# Side-chain edits in a nanobody designed against a Bacteroidota nucleotidyltransferase domain-containing protein

The target is a nucleotidyltransferase domain-containing protein from Bacteroidota.

Target sequence: MNNIISSNIEKIRLFFEMHKIERAFIFGSAVTGEFNEESDLDFLVRFQPDLDPLEKGELWWNLHDKLRDFFNREIDIVTENSLKNPYFIEELNETKELIYEKQD

Starting nanobody, numbered sequentially along the chain: DVQLVESGGGLVQPGGSLRLSCAASGRTFSLYVMGWFRQAPGKEREFIGAILVSGGPKYYALSEYGRFTISRDNSKNTLYLQMNSLRPEDTAVYYCAASEGPPGRRALLYDYWGQGTLVTVSS

Structure prediction before any mutation:
Amino acid sequence: MNNIISSNIEKIRLFFEMHKIERAFIFGSAVTGEFNEESDLDFLVRFQPDLDPLEKGELWWNLHDKLRDFFNREIDIVTENSLKNPYFIEELNETKELIYEKQD
Amino acid sequence: DVQLVESGGGLVQPGGSLRLSCAASGRTFSLYVMGWFRQAPGKEREFIGAILVSGGPKYYALSEYGRFTISRDNSKNTLYLQMNSLRPEDTAVYYCAASEGPPGRRALLYDYWGQGTLVTVSS
Repeated sequence: MNNIISSNIEKIRLFFEMHKIERAFIFGSAVTGEFNEESDLDFLVRFQPDLDPLEKGELWWNLHDKLRDFFNREIDIVTENSLKNPYFIEELNETKELIYEKQD
Repeated sequence: DVQLVESGGGLVQPGGSLRLSCAASGRTFSLYVMGWFRQAPGKEREFIGAILVSGGPKYYALSEYGRFTISRDNSKNTLYLQMNSLRPEDTAVYYCAASEGPPGRRALLYDYWGQGTLVTVSS
């Protein structure tokens, strides 16, 4: 697990919990080893089921802003249910690392 | 299906302003997000910002596009991009995009695209 994630894991988990995230992965440069101070942080998330679309959109915006402010860098959040390109899905499955999963 | 048609592009002097429009038609009640992208010559299509179709006046735009404002007229299913203090590097084809899924910065997350409108910023 990349040090920027592991060093901040408790805060990151709180952000995800507060935003009704069921599970989350990192992917991209944070996993592949080319990570530096200019790199984006890329997250793949799944929201809890049965959220109203408007609420999910607001949670996405707020989570994005909270993570960007916390890490002081560009954040990309991709939701699992918006994935449609099979080539991208395959690439994600090969490189993603699980960082949060809601228990219970 | 949903159809998107951009308009309002053209030639504008540096420092000028331009307002782009995107009219949506068809099964527009199924849309969740609308947004703007642009593609400069020789570059990849890049995200400017997006707005939730049912979320009121709130919108998300990348900080480097602070000169731009996104708005939507819900009664007409029309998305707007107000561009101020234009610079030659803003020259690009501007695309309207829409999705039935959650918002995101990546072009591949958007299901529907317009044909684009050319904006040229030049003396």

Every structure and outcome described here is a computational prediction, and none comes from a measurement.

## 1. Lys58His

Lys58His, in the binder's CDR2, leaves the modelled interaction about the same. Lysine forms a salt bridge with target Glu58, whereas histidine finds no lasting partner. The bridge may be dispensable, or offset by a new hydrogen bond from binder Arg105 to target His64. The starting nanobody remains the working design.

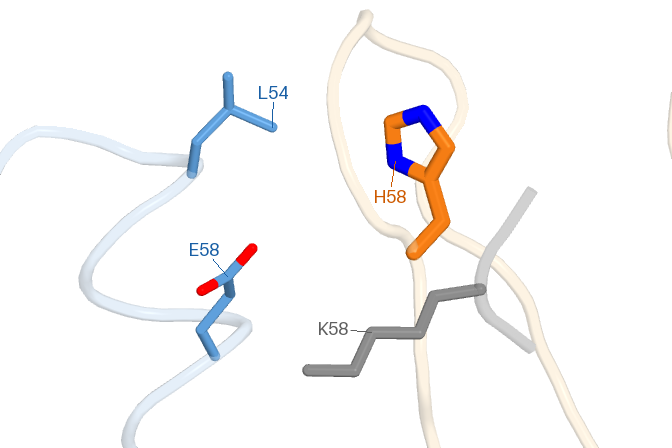
Lys58His beside target Leu54 and Glu58, with the old side chain gray, the new one orange and target residues blue. Only one of the repeated predictions is pictured each time, with dashes for its possible hydrogen bonds; the text counts only contacts that most of the models share.

## 2. Arg106Val

The CDR3 edit Arg106Val is computed to be unfavorable. Arginine pairs with target Asp42 and Asp76 while lying against target Phe27 and Phe88. Valine has neither the charge nor the reach, which may explain why this variant cannot be placed reliably on the target.

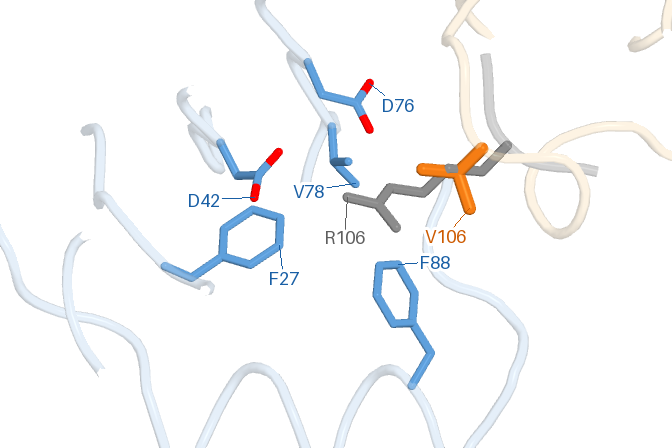
Arg106Val among target Phe27, Asp42, Asp76 and Phe88.

## 3. Arg105Glu

With Arg105Glu in CDR3, the modelled interaction gets weaker. Arginine makes a salt bridge with target Glu74 and a hydrogen bond to the backbone of target Ile75. The variant's placement is uncertain, but glutamate would probably be repelled by this acidic patch.

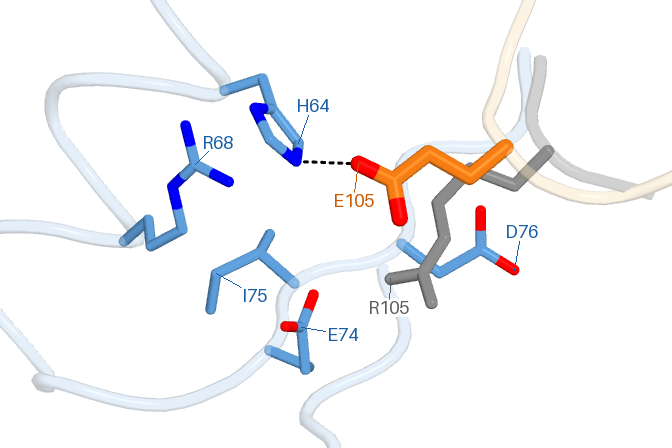
Arg105Glu near target Glu74, Ile75 and Asp76.

## 4. Leu52Phe, Pro103Ala and Arg106Tyr

Combining Leu52Phe in CDR2 with Pro103Ala and Arg106Tyr in CDR3 is computed to be unfavorable. In the working design, Leu52 rests on target Gly57 and Trp61, and Pro103 on target Trp60 and Trp61. No dependable complex emerges for the variant. Losing the salt bridges of binder Arg106 is a plausible cause, although the three effects cannot be separated.

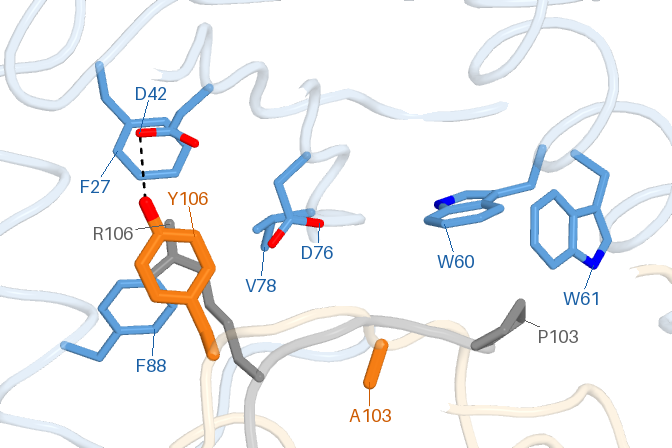
Arg106Tyr and Pro103Ala with target Asp42, Trp60, Trp61 and Asp76.

## 5. Ser54Ala

Ser54Ala in CDR2 is computed to be roughly neutral and is not kept. Serine only grazes target Leu54, so its hydroxyl probably contributes little. That reading is tentative because the variant's position on the target is unresolved.

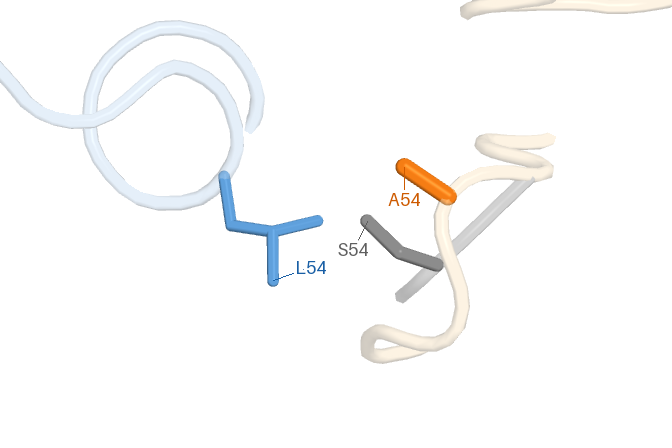
Ser54Ala next to target Leu54.

## 6. Arg106Tyr and Leu108Gly

The modelled interaction gets weaker when CDR3 carries Arg106Tyr and Leu108Gly. Both original side chains contact target Phe88. Tyrosine lacks the charge that complements the target's aspartates, and glycine gives up a hydrophobic side chain. Either loss could matter, and the new contacts are too uncertain to interpret.

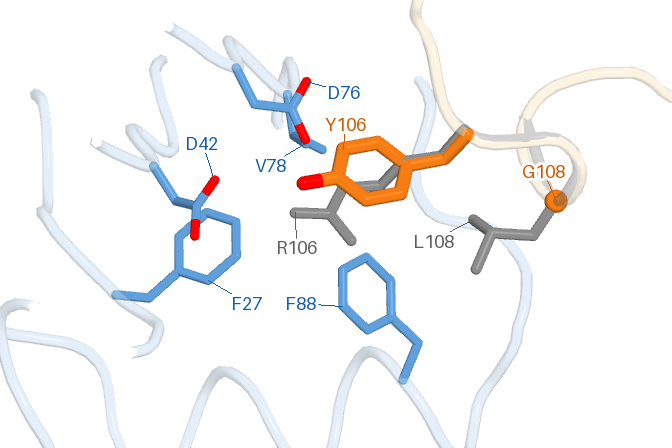
Arg106Tyr and Leu108Gly superposed on the earlier design's pose, with target Phe27, Asp42, Asp76 and Phe88.

## 7. Tyr32Asn and Ala50Tyr

Together, Tyr32Asn in CDR1 and Ala50Tyr in CDR2 weaken the modelled interaction. Binder Tyr32 lies against target Pro53 and hydrogen-bonds to the target backbone at Pro53 and Gly57, while binder Ala50 just reaches target Trp61. Asparagine may be too short or the new tyrosine too bulky, but the variant yields no trustworthy arrangement to check.

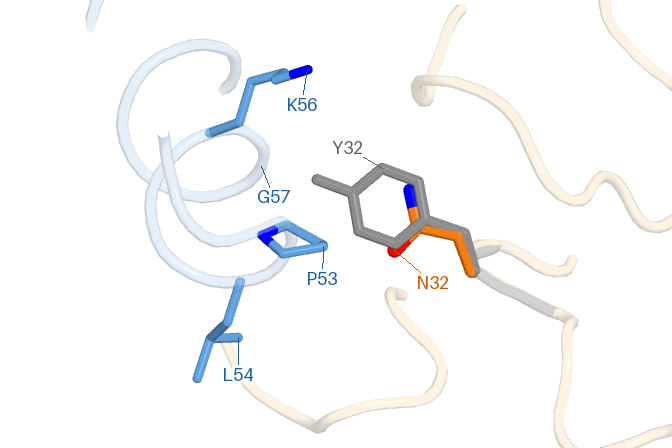
Tyr32Asn superposed on the earlier design's pose, with target Pro53, Lys56 and Gly57.

## 8. Ala50Tyr and Leu108Phe

Pairing Ala50Tyr with Leu108Phe is computed to be unfavorable. The edits enlarge side chains facing target Trp61 and Phe88, respectively, and the binding geometry becomes uncertain. Both variants containing Ala50Tyr fare worse, which suggests crowding there, although neither isolates that edit.

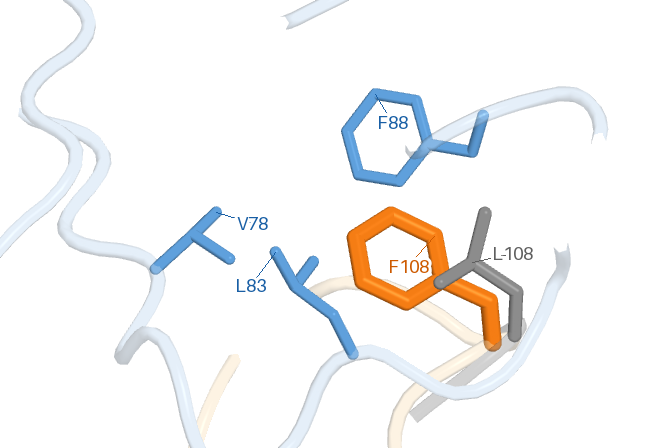
Leu108Phe superposed on the earlier design's pose, with target Val78, Leu83 and Phe88.

## 9. Tyr32Asp, Ser54Ile and Pro102Leu

With Tyr32Asp, Ser54Ile and Pro102Leu, one in each CDR, the modelled interaction gets much stronger. Binder Asp32 trades the tyrosine's contacts for a salt bridge with target Lys56, and Ile54 settles against target Pro53. Where proline simply touches target Thr79, Leu102 also reaches target Trp60 and hydrogen-bonds to Thr79 through its backbone. Unlike proline, leucine has a backbone NH to offer this target strand.

Elsewhere, binder Glu100 pairs with target Lys84 and binder Leu109 meets target Phe88, while binder Pro103 leaves the two target tryptophans. No single edit can be credited, and all three enter the working design.

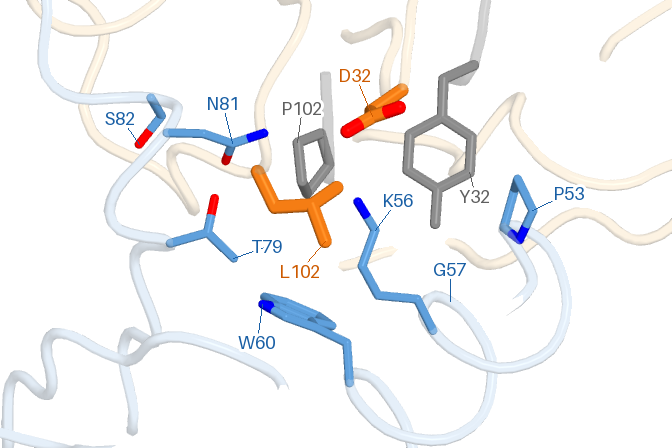
Pro102Leu and Tyr32Asp with target Pro53, Lys56, Trp60 and Thr79.

## 10. Arg105Gly and Arg106Ser

The double edit Arg105Gly and Arg106Ser is computed to be strongly unfavorable. It removes the binder's salt bridges to target Asp42, Glu74 and Asp76, along with the long side chain against target Phe27 and Phe88. The variant has no reliable docked position, consistent with this basic pair anchoring CDR3.

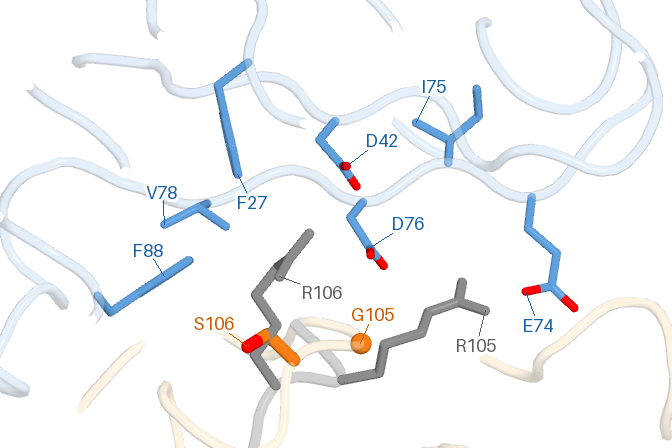
Arg105Gly and Arg106Ser with target Asp42, Glu74, Asp76 and Phe88.

## 11. Leu52Asn

Leu52Asn makes the modelled interaction weaker. Leucine covers Gly57 and Trp61 on a target helix, whereas asparagine only brushes target Pro53 and Gly57. Binder Pro57 and Tyr59 gain contact with that tryptophan as binder Tyr60 loses it. A small polar amide appears to be a poor match for this nonpolar surface.

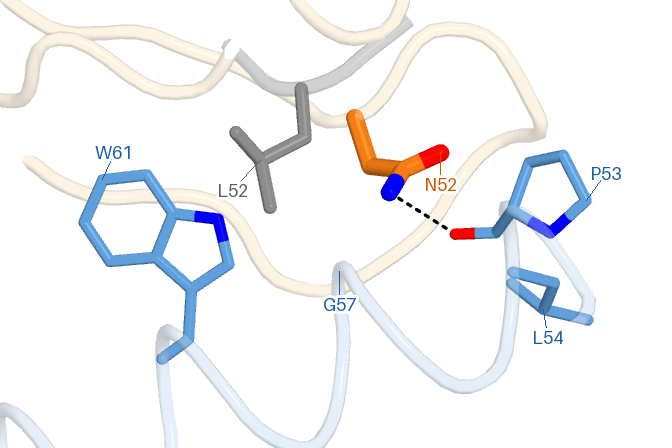
Leu52Asn facing target Pro53, Gly57 and Trp61.

## 12. Gly55Pro

Gly55Pro in CDR2 is computed to be favorable and joins the working design. Both residues make only marginal contact with target Leu54. Binder Leu102 gains contact with target Lys56 and Gly57 but loses its backbone pairing with target Thr79. The salt bridges of binder Asp32 and Glu100 also disappear, and binder Glu64 approaches the like-charged target Glu74. These contacts do not explain the gain, though proline may stiffen the loop in a useful shape.

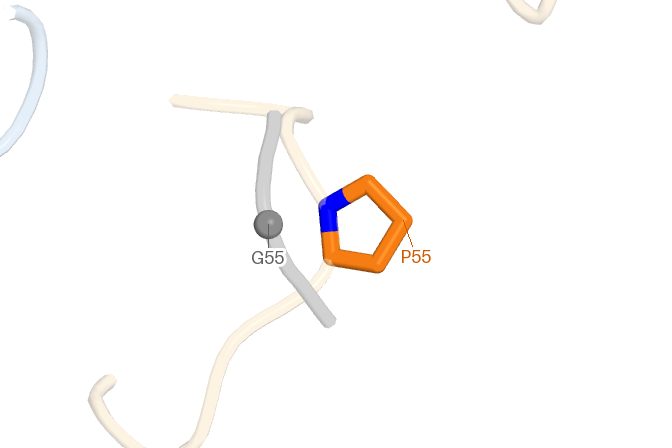
Gly55Pro with the old binder superposed on the new pose and no target residue near enough to draw.

## 13. Gly101Thr

After Gly101Thr in CDR3, the modelled interaction gets stronger. Glycine has no persistent partner, but threonine sits against target Asn81 and Ser82 and hydrogen-bonds to the serine. A small hydroxyl-bearing side chain seems well suited to this polar spot. Binder Leu102 also recovers its backbone bonding to target Thr79, and binder Leu62 meets target Trp61. The edit is carried forward.

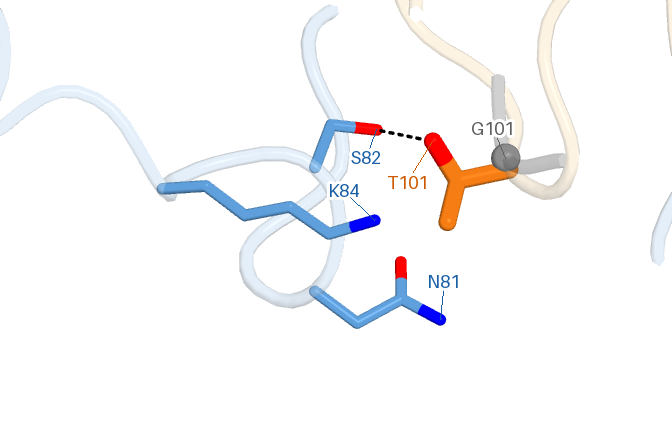
Gly101Thr beside target Asn81, Ser82 and Lys84.

## 14. Leu52His and Pro55Trp

The CDR2 combination of Leu52His and Pro55Trp is computed to be unfavorable. Histidine retains the contacts with target Gly57 and Trp61, and tryptophan engages target Leu54 more fully than proline does. Binder Lys58 gains a salt bridge with target Asp65, while binder Tyr60 loses its hold on target Glu58. The contacts give no clear cause; greater polarity at binder position 52 or loss of the proline's rigidity could be responsible.

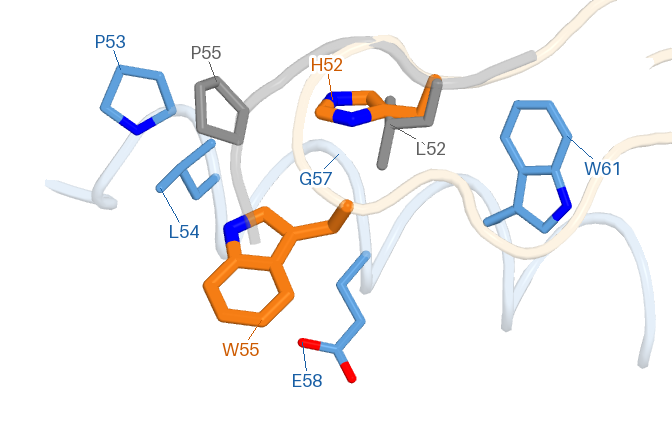
Leu52His and Pro55Trp with target Leu54, Gly57, Glu58 and Trp61.

## 15. Thr101Gly and Arg106Tyr

Introducing Thr101Gly and Arg106Tyr weakens the modelled interaction. Glycine gives up the contacts with target Asn81 and Ser82. Tyrosine fits against target Phe27, Asp76, Val78 and Phe88 and hydrogen-bonds to target Asp42, but cannot replace the salt bridges. Because the variant also undoes a favorable edit, the tyrosine's own cost is unknown.

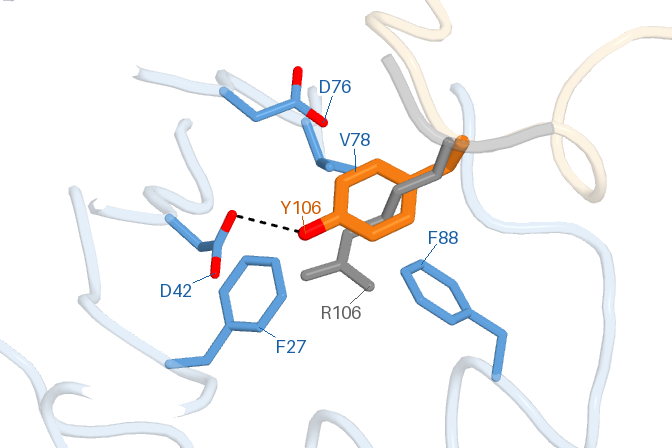
Arg106Tyr among target Phe27, Asp42, Asp76, Val78 and Phe88.

## 16. Gly56Thr

Gly56Thr in CDR2 is computed to be unfavorable. Glycine hardly reaches target Leu54, whereas threonine rests on it and hydrogen-bonds to target Glu58. However, binder Tyr60 loses its own bond to that glutamate, and binder Val33 separates from target Trp60. The new bond may merely replace an old one, or the loop may need glycine's backbone freedom.

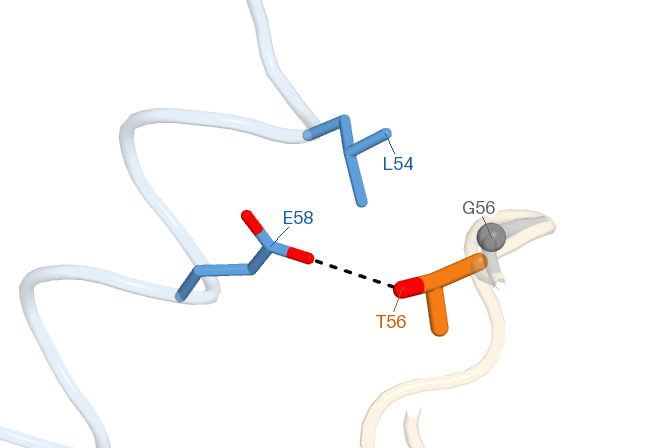
Gly56Thr next to target Leu54 and Glu58.

## 17. Val53Trp and Arg105Lys

The modelled interaction gets stronger with Val53Trp in CDR2 and Arg105Lys in CDR3, and both are kept. Neither valine nor tryptophan makes sustained contact with the target. Lysine preserves the salt bridge to target Glu74 and the contacts with target Asp76, and restores a hydrogen bond to the backbone of target Ile75. Binder Leu109 also gains contact with target Ser82. Lysine may fit this site better, but an indirect effect of the tryptophan cannot be excluded.

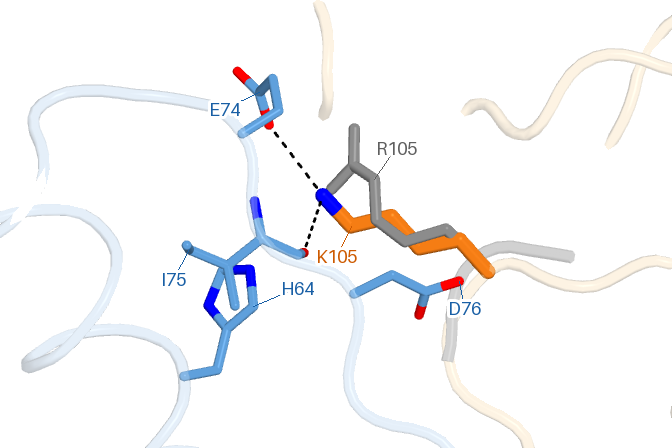
Arg105Lys near target His64, Glu74, Ile75 and Asp76.

## Final design and interface preferences

Variant 17 is the best design overall, with a confidently predicted interface and a much stronger modelled interaction than the starting nanobody. It carries Tyr32Asp, Val53Trp, Ser54Ile, Gly55Pro, Gly101Thr, Pro102Leu and Arg105Lys.

Final sequence: DVQLVESGGGLVQPGGSLRLSCAASGRTFSLDVMGWFRQAPGKEREFIGAILWIPGPKYYALSEYGRFTISRDNSKNTLYLQMNSLRPEDTAVYYCAASETLPGKRALLYDYWGQGTLVTVSS

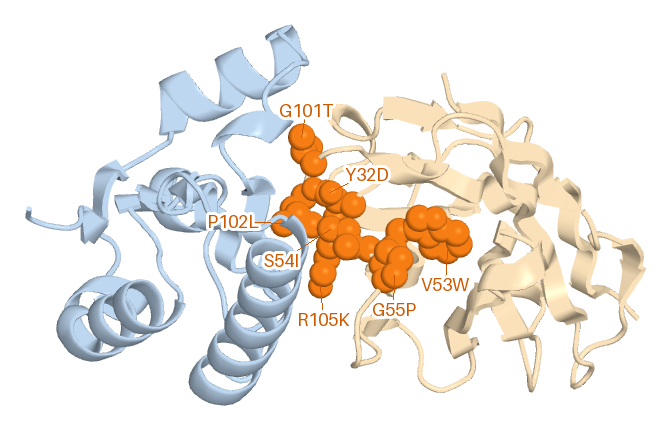
The final complex, with the target pale blue, the binder pale orange and side chains that differ from the start as orange spheres.

The predictions favor two positive charges in CDR3: lysine or arginine at binder position 105 for target Glu74, and arginine at 106 for target Asp42, Asp76 and the neighboring phenylalanines. They also favor threonine at binder position 101 against target Ser82. In the best design, Leu102 supplies both a hydrophobic side chain for target Trp60 and a backbone that pairs with target Thr79. Binder Leu109 covers target Val78, Leu83 and Phe88, and binder Asp111 pairs with target Lys84.

Along the target helix spanning Pro53 to His64, the favored binder surface is largely hydrophobic: Leu52, Ile54 and framework residues Tyr60 and Leu62, with Pro55 and Gly56 probably shaping CDR2. The predictions argue against removing or reversing the charges at binder positions 105 and 106, placing polar residues at 52, replacing Gly56 with threonine and, less certainly, adding bulk at 50.